The target is orotate phosphoribosyltransferase from an unclassified Bacteroidota organism, possibly just one domain of it.

Target sequence: MKIIKSNKQTICTPNNVIFNFLNDFNNFKLLLPDKVINWNCSTNNCSFKIQGLADIALSIDENIEYENITYKSEKPSPFAFKLKTNIVQIDINNSEVQIVIEADLNIMMEAIITTPLTNFVNILVDKLKNYSENNLNT

Starting binder sequence: GYTIEIEKYKNDDGTVTIEIEVYNENGKELLELKAVYPEGEEIEYDDVLLQLGPYITDEELEKEVDPEDVKEAIKEFLEENQ

Predicted starting complex, target first:
């Protein structure tokens, strides 16, 4: 099991607001690269394709209210992974957030994709920060 | 050694395929990947690596092939062909 972590980001948005945003798969789309196609979402499942990447399917795995949201990969996704967002309350208006991928990678796969996955989660946490601060503060 | 072959070709529907093949010294194919992209868009190095990685499950490939050689071949191909 390989663990790939984004930078920690301070987001000027309450933890409950960030959690509730991420607990809706339609909102997750807003964090993805602009080249997402074939979106299909239901209450508990989502599928899409990022151009240049394989087809991805996700479901809600588990969460801890206001502290963690975990998505898990589903078939036909190319490998088994979980995408976790960890949320720590700093104060009533501020949260610290880190996005983590847990992936089942062999040694060669790890050597090839660790850097691009690290780049991906850093982009993702930056988009979450920017979207939250511009759109979710009330 | 092993041989890494990369080619790019246009499909009938206008999309573009990048095909990556790895052969051992006996000519056995260790890997064949076809990645499909929209026409006219620059193909990013990270995206090719992310698409390739899931197919690297063969133990012989892990033992015989240096991942740095694969990454460098892809990088050089993209620099020369885009």
């Amino acid at each position: 099991m390989k663990i790939i972590k984004s930078n920690k980001q301070t987001i000027c948005t309450p933890n409950n607001v960030i959690f509730n945003f991420l607990n809706d798969f339609n909102n997750f789309k807003l964090l993805l690269p602009d080249k997402v196609i074939n979106w299909n979402c239901s209450t508990n499942n989502c599928s899409f394709k990022i151009q240049g990447l394989a087809d991805i399917a996700l479901s809600i795995d588990e969460n801890i209210e206001y502290e963690n949201i975990t998505y898990k990969s589903e078939k036909p996704s190319p490998f088994a992974f979980k995408l976790k967002t960890n949320i720590v309350q700093i104060d009533i208006n501020n949260s610290e957030v880190q996005i983590v991928i847990e992936a089942d990678l062999n040694i060669m796969m790890e050597a090839i994709i660790t850097t691009p996955l690290t780049n991906f989660v850093n982009i993702l946490v930056d988009k979450l920060k920017n979207y939250s601060e511009n759109n979710l503060n009330t | 050694g092993y041989t890494i072959e990369i080619e790019k070709y246009k499909n009938d529907d206008g999309t573009v395929t990048i095909e990556i093949e790895v052969y051992n010294e006996n000519g056995k194919e260790l890997l064949e990947l076809k990645a499909v992209y929209p026409e006219g868009e620059e193909i990013e190095y990270d995206d090719v690596l992310l698409q390739l990685g899931p197919y690297i499950t063969d133990e012989e490939l892990e033992k015989e092939v240096d991942p740095e050689d694969v990454k460098e071949a892809i990088k050089e191909f993209l620099e020369e062909n885009q």

All structures and effects on binding described here are computed, not measured.

## Step 1: Binder positions 37 and 50

If p.Tyr37Phe and p.Leu50Met were made in the starting binder, our first baseline, would you call the result a stronger or weaker binder? Far weaker, by prediction.

In the baseline, Tyr37 on the third strand rests against the target's Gly52, while Leu50 on the first helix meets the target's Ile113, Pro116 and Leu117. The variant cannot be placed reliably, so contacts cannot explain why such mild edits cost so much. Neither is kept.

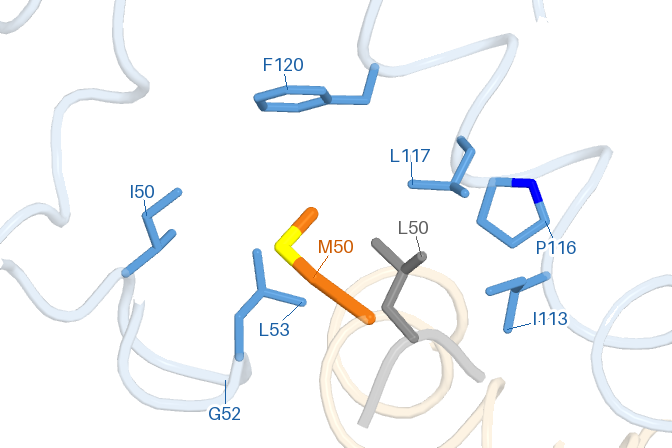
The p.Leu50Met edit, overlaid on the baseline pose near target Ile113, Pro116 and Leu117, with the old side chain gray, the new one orange and target residues blue. The close-ups each come from a single predicted structure, whose polar contacts are dashed; some don't hold up in repeat predictions, and the text doesn't count them.

## Step 2: Binder positions 50 and 54

If p.Leu50Met and p.Pro54Phe were the only differences from the baseline, would binding remain the same? No, it is predicted to increase.

Met50 keeps leucine's three partners. Further along the helix, Phe54 retains proline's contacts with the target's Pro78 and Phe79 loop and also reaches target Ala54. The binder's Glu62 picks up target Met108. An aromatic ring plausibly covers this nonpolar patch more fully, though neither edit is tested alone. Both enter the baseline.

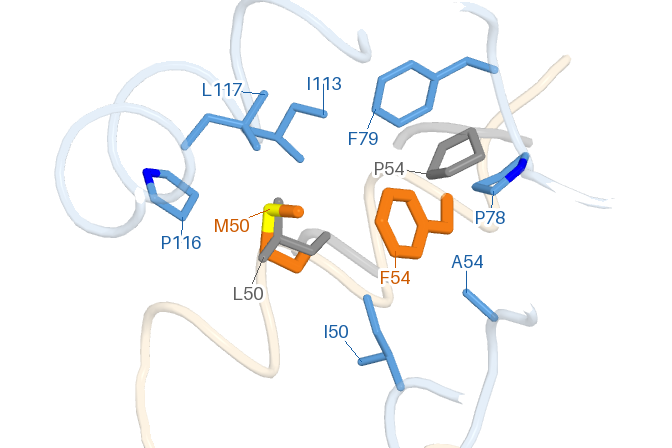
The p.Leu50Met and p.Pro54Phe edits with target Ala54, Pro78, Phe79, Ile113, Pro116 and Leu117.

## Step 3: Binder positions 49 and 51

Do p.Leu49Lys and p.Gln51Leu make the binder–target association less stable? Yes, the modelled association becomes much less stable.

Both sit in the first helix, Leu49 against the target's Ile112 and Pro116, and Gln51 against its Leu53. No dependable pose emerges for the variant. A charge on that hydrophobic surface is a likely liability, but losing glutamine's polar group may matter too. The baseline stands.

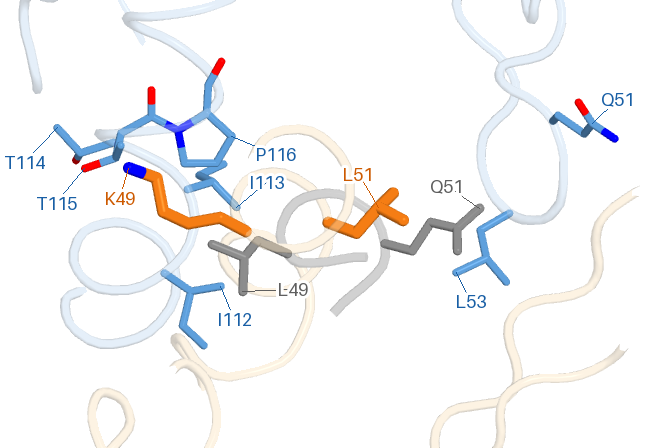
The p.Leu49Lys and p.Gln51Leu edits, overlaid on the baseline pose near target Leu53, Ile112 and Pro116.

## Step 4: Binder positions 9 and 53

Is the variant with p.Tyr9Phe and p.Gly53Lys a gain or a loss for binding, in your view? Seemingly a large loss, as computed.

Tyr9, on the first strand, has no steady target contact. Gly53, in the first helix, grazes the target's Met109, Ile112 and Ile113. The variant's placement is uncertain, but a long, charged lysine may fit poorly where glycine lies close to nonpolar groups. Both edits are dropped.

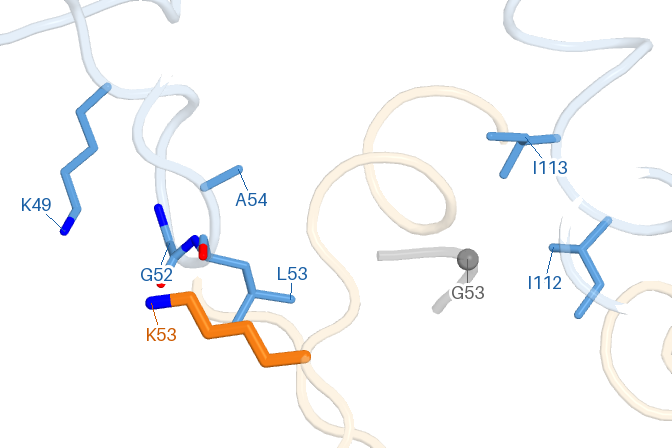
The p.Gly53Lys edit, overlaid on the baseline pose near target Leu53, Ile112 and Ile113.

## Step 5: Binder positions 62 and 67

With p.Glu62Leu and p.Pro67Lys, would you call the binder stronger or weaker? Much weaker, the prediction says.

The binder's loop residue Glu62 touches target Ile107 and Met108 and hydrogen-bonds to the latter's backbone; leucine keeps only the Met108 packing. Pro67, in the second helix, nestles against target Met108, Ala111 and Ile112, whereas lysine meets only Ala111. The binder's Leu49 also loses Ile112. New contacts with target Lys35, Gly52 and Leu53 apparently cannot compensate, and the baseline stays.

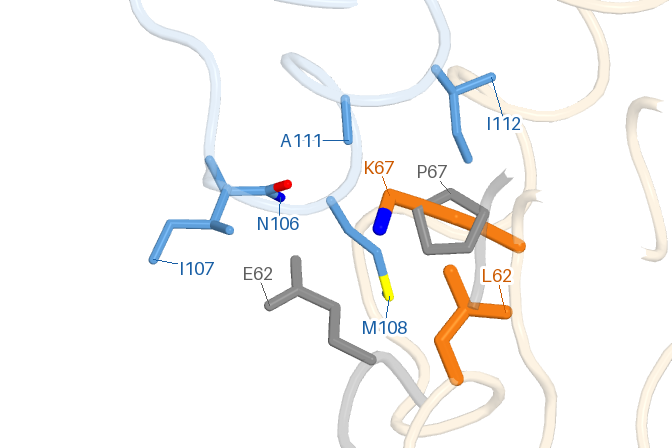
The p.Glu62Leu and p.Pro67Lys edits with target Ile107, Met108, Ala111 and Ile112.

## Step 6: Binder positions 49 and 56

If only p.Leu49Phe and p.Ile56Leu were changed, would binding remain the same? No, it is expected to fall sharply.

Phe49 holds the target's Pro116 but loses Ile112. Leu56, late in the first helix, keeps isoleucine's contact with target Met108 and adds a backbone hydrogen bond to Asn106. Position 49 is thus the likelier culprit, perhaps because a flat ring fits differently from branched leucine. Neither edit is carried forward.

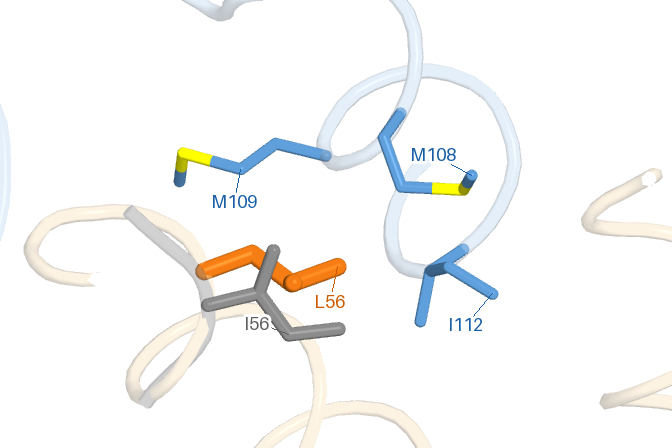
The p.Ile56Leu edit with target Met108, Met109 and Ile112.

## Step 7: Binder positions 46 and 47

Do p.Asp46Ala and p.Asp47Asn make the association less stable? Yes, far less stable in the prediction.

In the first helix, Asp46 leans on the target's Pro116 and hydrogen-bonds to its Asn119, while Asp47 forms a salt bridge with its Lys35. Alanine cannot make that hydrogen bond, and neutral asparagine cannot form a salt bridge. The variant has no reliable pose, suggesting that at least one of these polar anchors matters. Both aspartates stay.

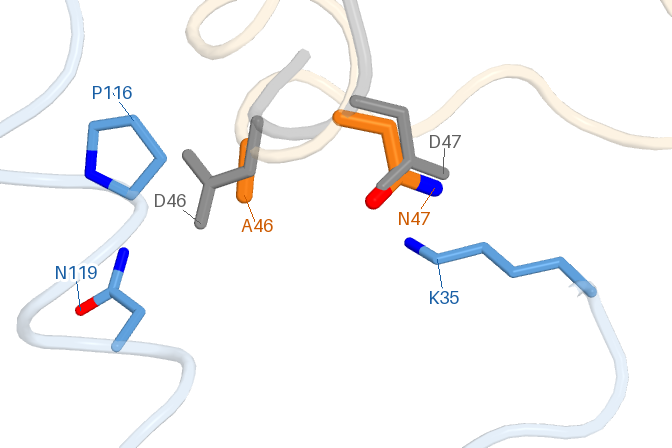
The p.Asp46Ala and p.Asp47Asn edits, overlaid on the baseline pose near target Lys35, Pro116 and Asn119.

## Step 8: Binder positions 50 and 57

Would you judge p.Met50Phe with p.Thr57Val a gain or a loss for binding? Seemingly neither; the prediction is a wash.

Phe50 keeps the target's Ile113, Pro116 and Leu117 and adds its Leu53. Position 57, at the end of the first helix, has no steady contact as threonine or valine. The patch around position 50 appears to accept a larger hydrophobic group without rewarding it. The baseline is unchanged.

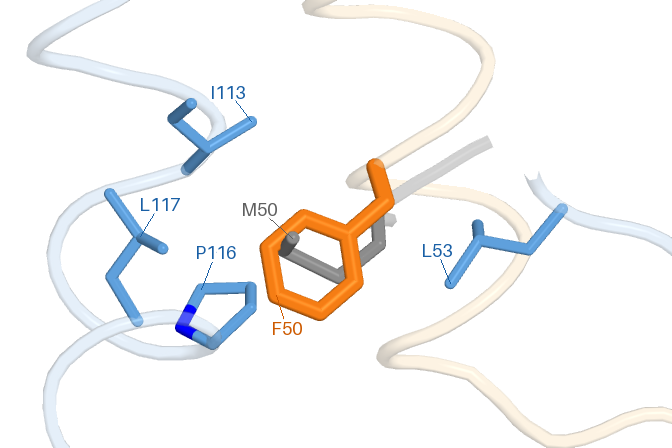
The p.Met50Phe edit with target Leu53, Ile113, Pro116 and Leu117.

## Step 9: Binder positions 34 and 49

If p.Lys34Glu and p.Leu49Arg were made, would the binder be stronger or weaker? Far weaker, as modelled.

Lys34, on the third strand, has no lasting target contact, while Leu49 covers target Ile112 and Pro116. As in step 3, a variant with a positive charge at 49 finds no trustworthy pose. That suggests a poor match to the nonpolar surface, although the charge reversal at 34 may contribute. Both edits are discarded.

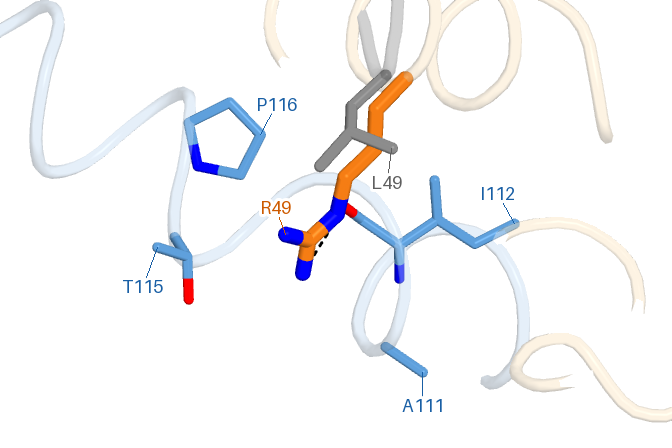
The p.Leu49Arg edit with target Ala111, Ile112, Thr115 and Pro116.

## Step 10: Binder positions 57 and 59

If p.Thr57Ala and p.Glu59Asn were the only differences, would binding remain the same? No, computed binding increases.

Ala57 packs against the target's Met109, which threonine did not steadily reach. The binder's Ile56 gains Met109 too, while its Glu62 loses Met108. Loop position 59 makes no steady contact either way. Since valine at 57 also missed the target, a smaller side chain may let the helix end settle closer, though Asn59 could help indirectly. Both edits join the baseline.

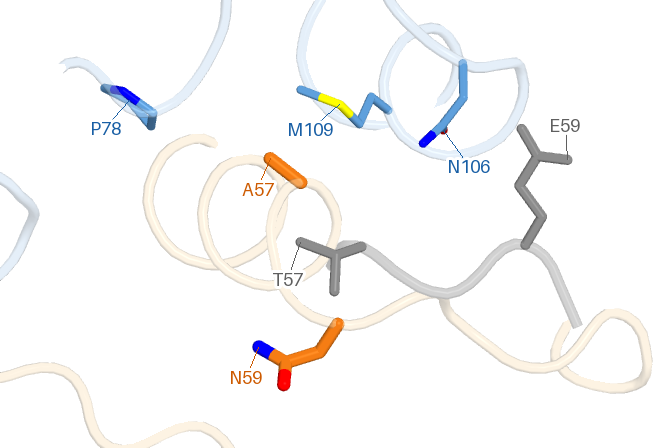
The p.Thr57Ala and p.Glu59Asn edits with target Pro78, Asn106 and Met109.

## Step 11: Binder positions 36 and 52

Do p.Val36Gly and p.Leu52Ser make the association less stable? Yes, predicted stability drops steeply.

Val36, on the third strand, only brushes the target's Gln51 and Gly52. Leu52, in the first helix, presses on target Ile112. The variant cannot be positioned with confidence. Serine probably strips hydrophobic cover from Ile112, and glycine may loosen the binder's strand. Neither is kept.

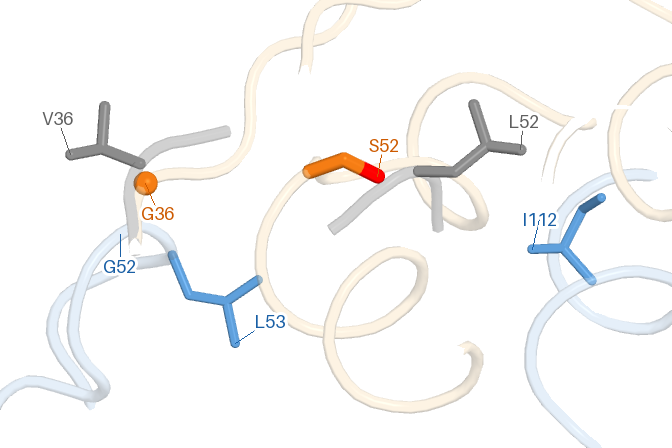
The p.Val36Gly and p.Leu52Ser edits, overlaid on the baseline pose near target Gly52, Leu53 and Ile112.

## Step 12: Binder positions 49 and 61

In your view, are p.Leu49Ala and p.Leu61Pro together a gain or a loss for binding? Seemingly a loss, by prediction.

Where Leu49 sits firmly on the target's Ile112 and Pro116, alanine only skims them and Ile113. In the binder's loop, Pro61 preserves leucine's contact with target Met108. Alanine is probably too short to fill the space, though proline may also constrain the loop. The baseline holds.

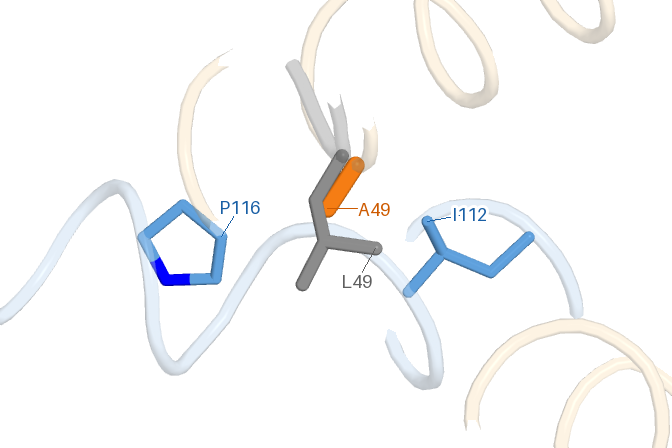
The p.Leu49Ala edit with target Ile112 and Pro116.

## Step 13: Binder positions 20 and 56

With p.Ile20Leu and p.Ile56Leu, would you call the binder stronger or weaker? Stronger, according to the prediction.

Position 20, on the second strand, has no steady target contact before or after. Leu56 keeps target Met108, gives up Met109 and makes the backbone hydrogen bond to Asn106 seen in step 6. Leucine may position the backbone better, but an internal effect of Leu20 is also possible. The result strengthens the suspicion that Phe49 caused step 6's loss. Both edits enter the baseline.

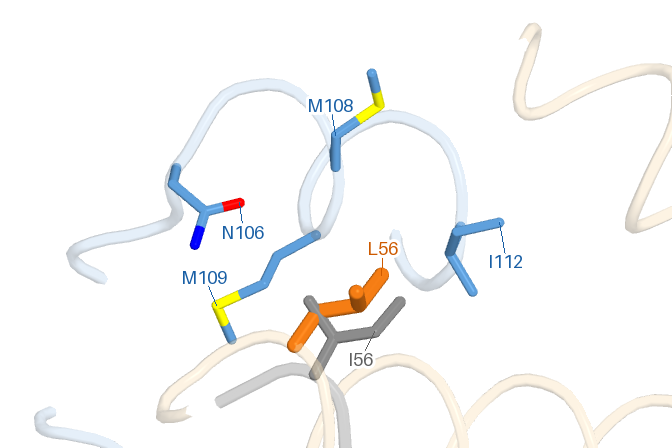
The p.Ile56Leu edit with target Asn106, Met108, Met109 and Ile112.

## Step 14: Binder positions 32 and 37

If p.Glu32Lys and p.Tyr37Phe were the only differences, would binding remain the same? Yes, it is expected to stay about the same.

Both lie on the third strand. Position 32 stays clear of the target, and Phe37 rests on target Gly52, which tyrosine now only grazes. The hydroxyl seems dispensable in this background, so step 1's loss remains unexplained. Neither edit is adopted.

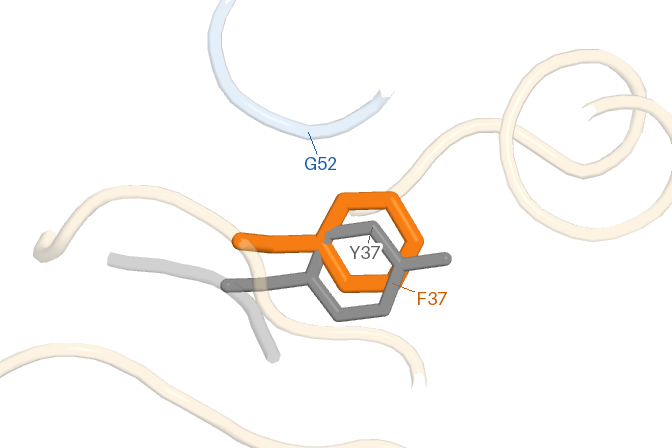
The p.Tyr37Phe edit beside target Gly52.

## Step 15: Binder positions 61 and 72

Do p.Leu61Asp and p.Glu72Lys make the association less stable? Yes, the computed association becomes less stable.

Asp61 trades leucine's packing on target Met108 for a hydrogen bond to that residue's backbone and a contact with Asn106. The binder's Leu56 gains target Met109, and its Val65 gains Met108. Position 72, in the second helix, has no steady contact either way. The new bond may not repay the cost of replacing hydrophobic cover with a charge. The baseline stays.

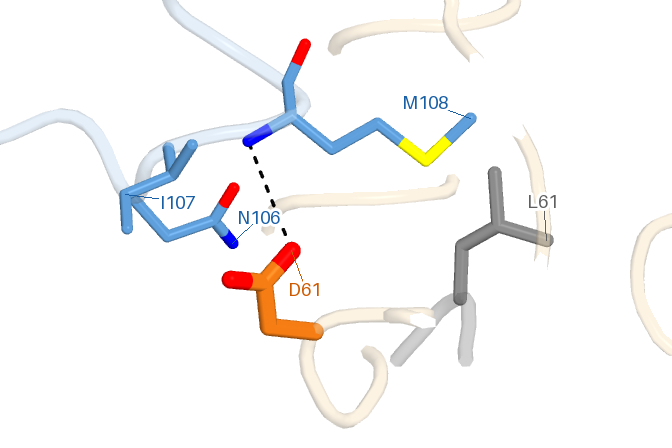
The p.Leu61Asp edit with target Asn106, Ile107 and Met108, the baseline binder overlaid on the variant's pose.

## Step 16: Binder positions 37 and 72

Would you count p.Tyr37Phe with p.Glu72Lys as a gain or a loss for binding? Seemingly neither; the two designs are predicted to be comparable.

Phe37 again settles on the target's Gly52, and Lys72 again finds no steady partner. That Lys72 is tolerated here points to Asp61 as the source of the previous step's loss. The baseline is retained.

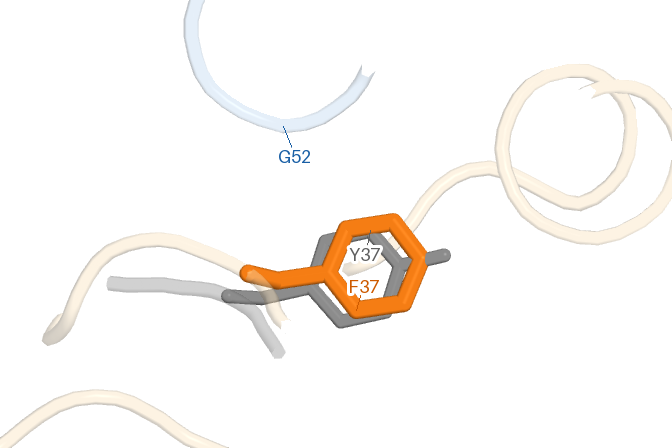
The p.Tyr37Phe edit next to target Gly52.

## Step 17: Binder positions 49 and 50

If p.Leu49Val and p.Met50Leu were made, would the binder be stronger or weaker? Much weaker, as computed.

Leu50 keeps methionine's partners, target Leu53, Ile113, Pro116 and Leu117, but the shorter Val49 holds Ile112 and loses Pro116. The binder's Pro67 loses target Met108 and Ala111, and its Lys71 loses a hydrogen bond to the Ala111 backbone. Contacts appear around target Gln51 and Gly52 instead, suggesting that the binder tilts and its second helix pulls away. Both edits are dropped.

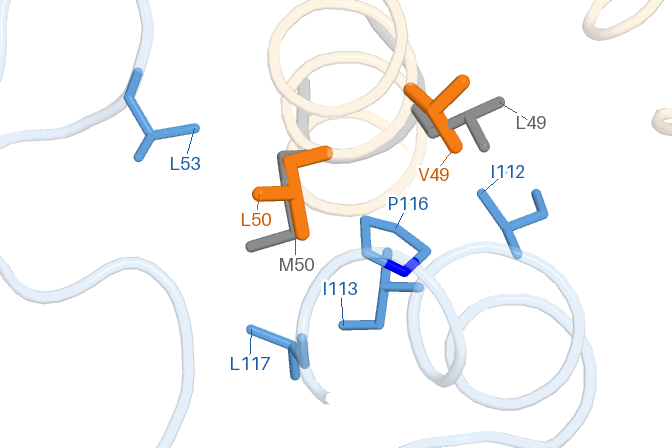
The p.Leu49Val and p.Met50Leu edits with target Leu53, Ile112, Ile113, Pro116 and Leu117.

## Step 18: Binder positions 49 and 68

If only p.Leu49Met and p.Glu68His were changed, would binding remain the same? No, it is predicted to decrease greatly.

Met49 touches target Ile112 and Pro116 just as leucine does. In the second helix, His68 loses only glutamate's faint contact with target Ala111. These contacts do not explain so large a drop, though leucine's exact shape may matter. Neither edit is kept.

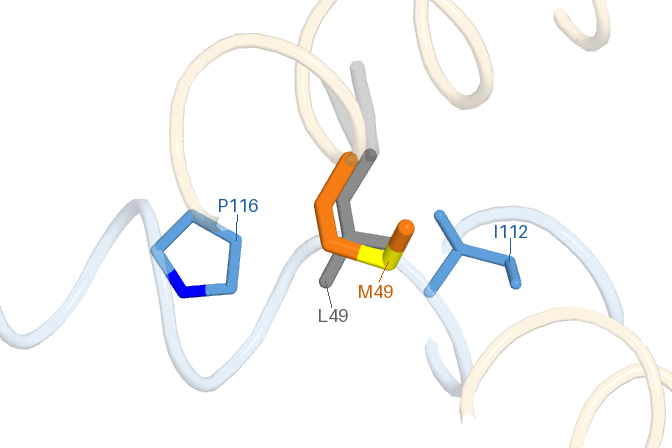
The p.Leu49Met edit with target Ile112 and Pro116.

## What this target wants from a binder

The best design is the baseline from step 13, carrying p.Ile20Leu, p.Leu50Met, p.Pro54Phe, p.Ile56Leu, p.Thr57Ala and p.Glu59Asn. It is predicted to bind far better than the starting design.

Final binder sequence: GYTIEIEKYKNDDGTVTIELEVYNENGKELLELKAVYPEGEEIEYDDVLMQLGFYLADNELEKEVDPEDVKEAIKEFLEENQ

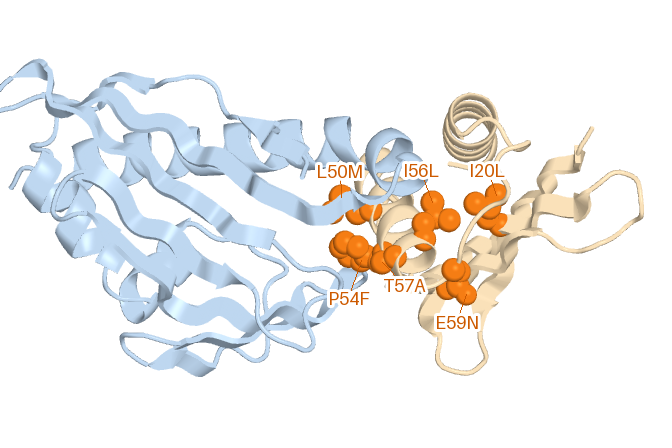
The whole final complex, with the target pale blue, the binder pale orange and side chains that differ from the start as orange spheres.

The predictions favor hydrophobic cover over the target's helical surface from Met108 to Leu117. The binder's Leu49 and Leu52 meet Ile112, and Leu49 also spans to Pro116. Every variant replacing Leu49 fares worse, though always alongside a second edit. Position 50 appears more forgiving, accepting methionine or phenylalanine. The favored binder also puts an aromatic Phe54 on the target's Pro78 and Phe79, a small Ala57 on Met109, and nonpolar Leu56, Leu61 and Pro67 around Met108.

Polar anchors border this core. The binder's Asp46 pairs with target Asn119, Asp47 with Lys35, and the Leu56 backbone with Asn106, while Gln51 and Lys71 bond to the target backbone at Gly52 and Ala111.

The predictions argue against charges at binder positions 49, 53, 61 and 67, a small polar residue at 52, and removing both aspartates at 46 and 47. They also give no reason to expect that an extra contact or hydrogen bond will offset lost hydrophobic packing.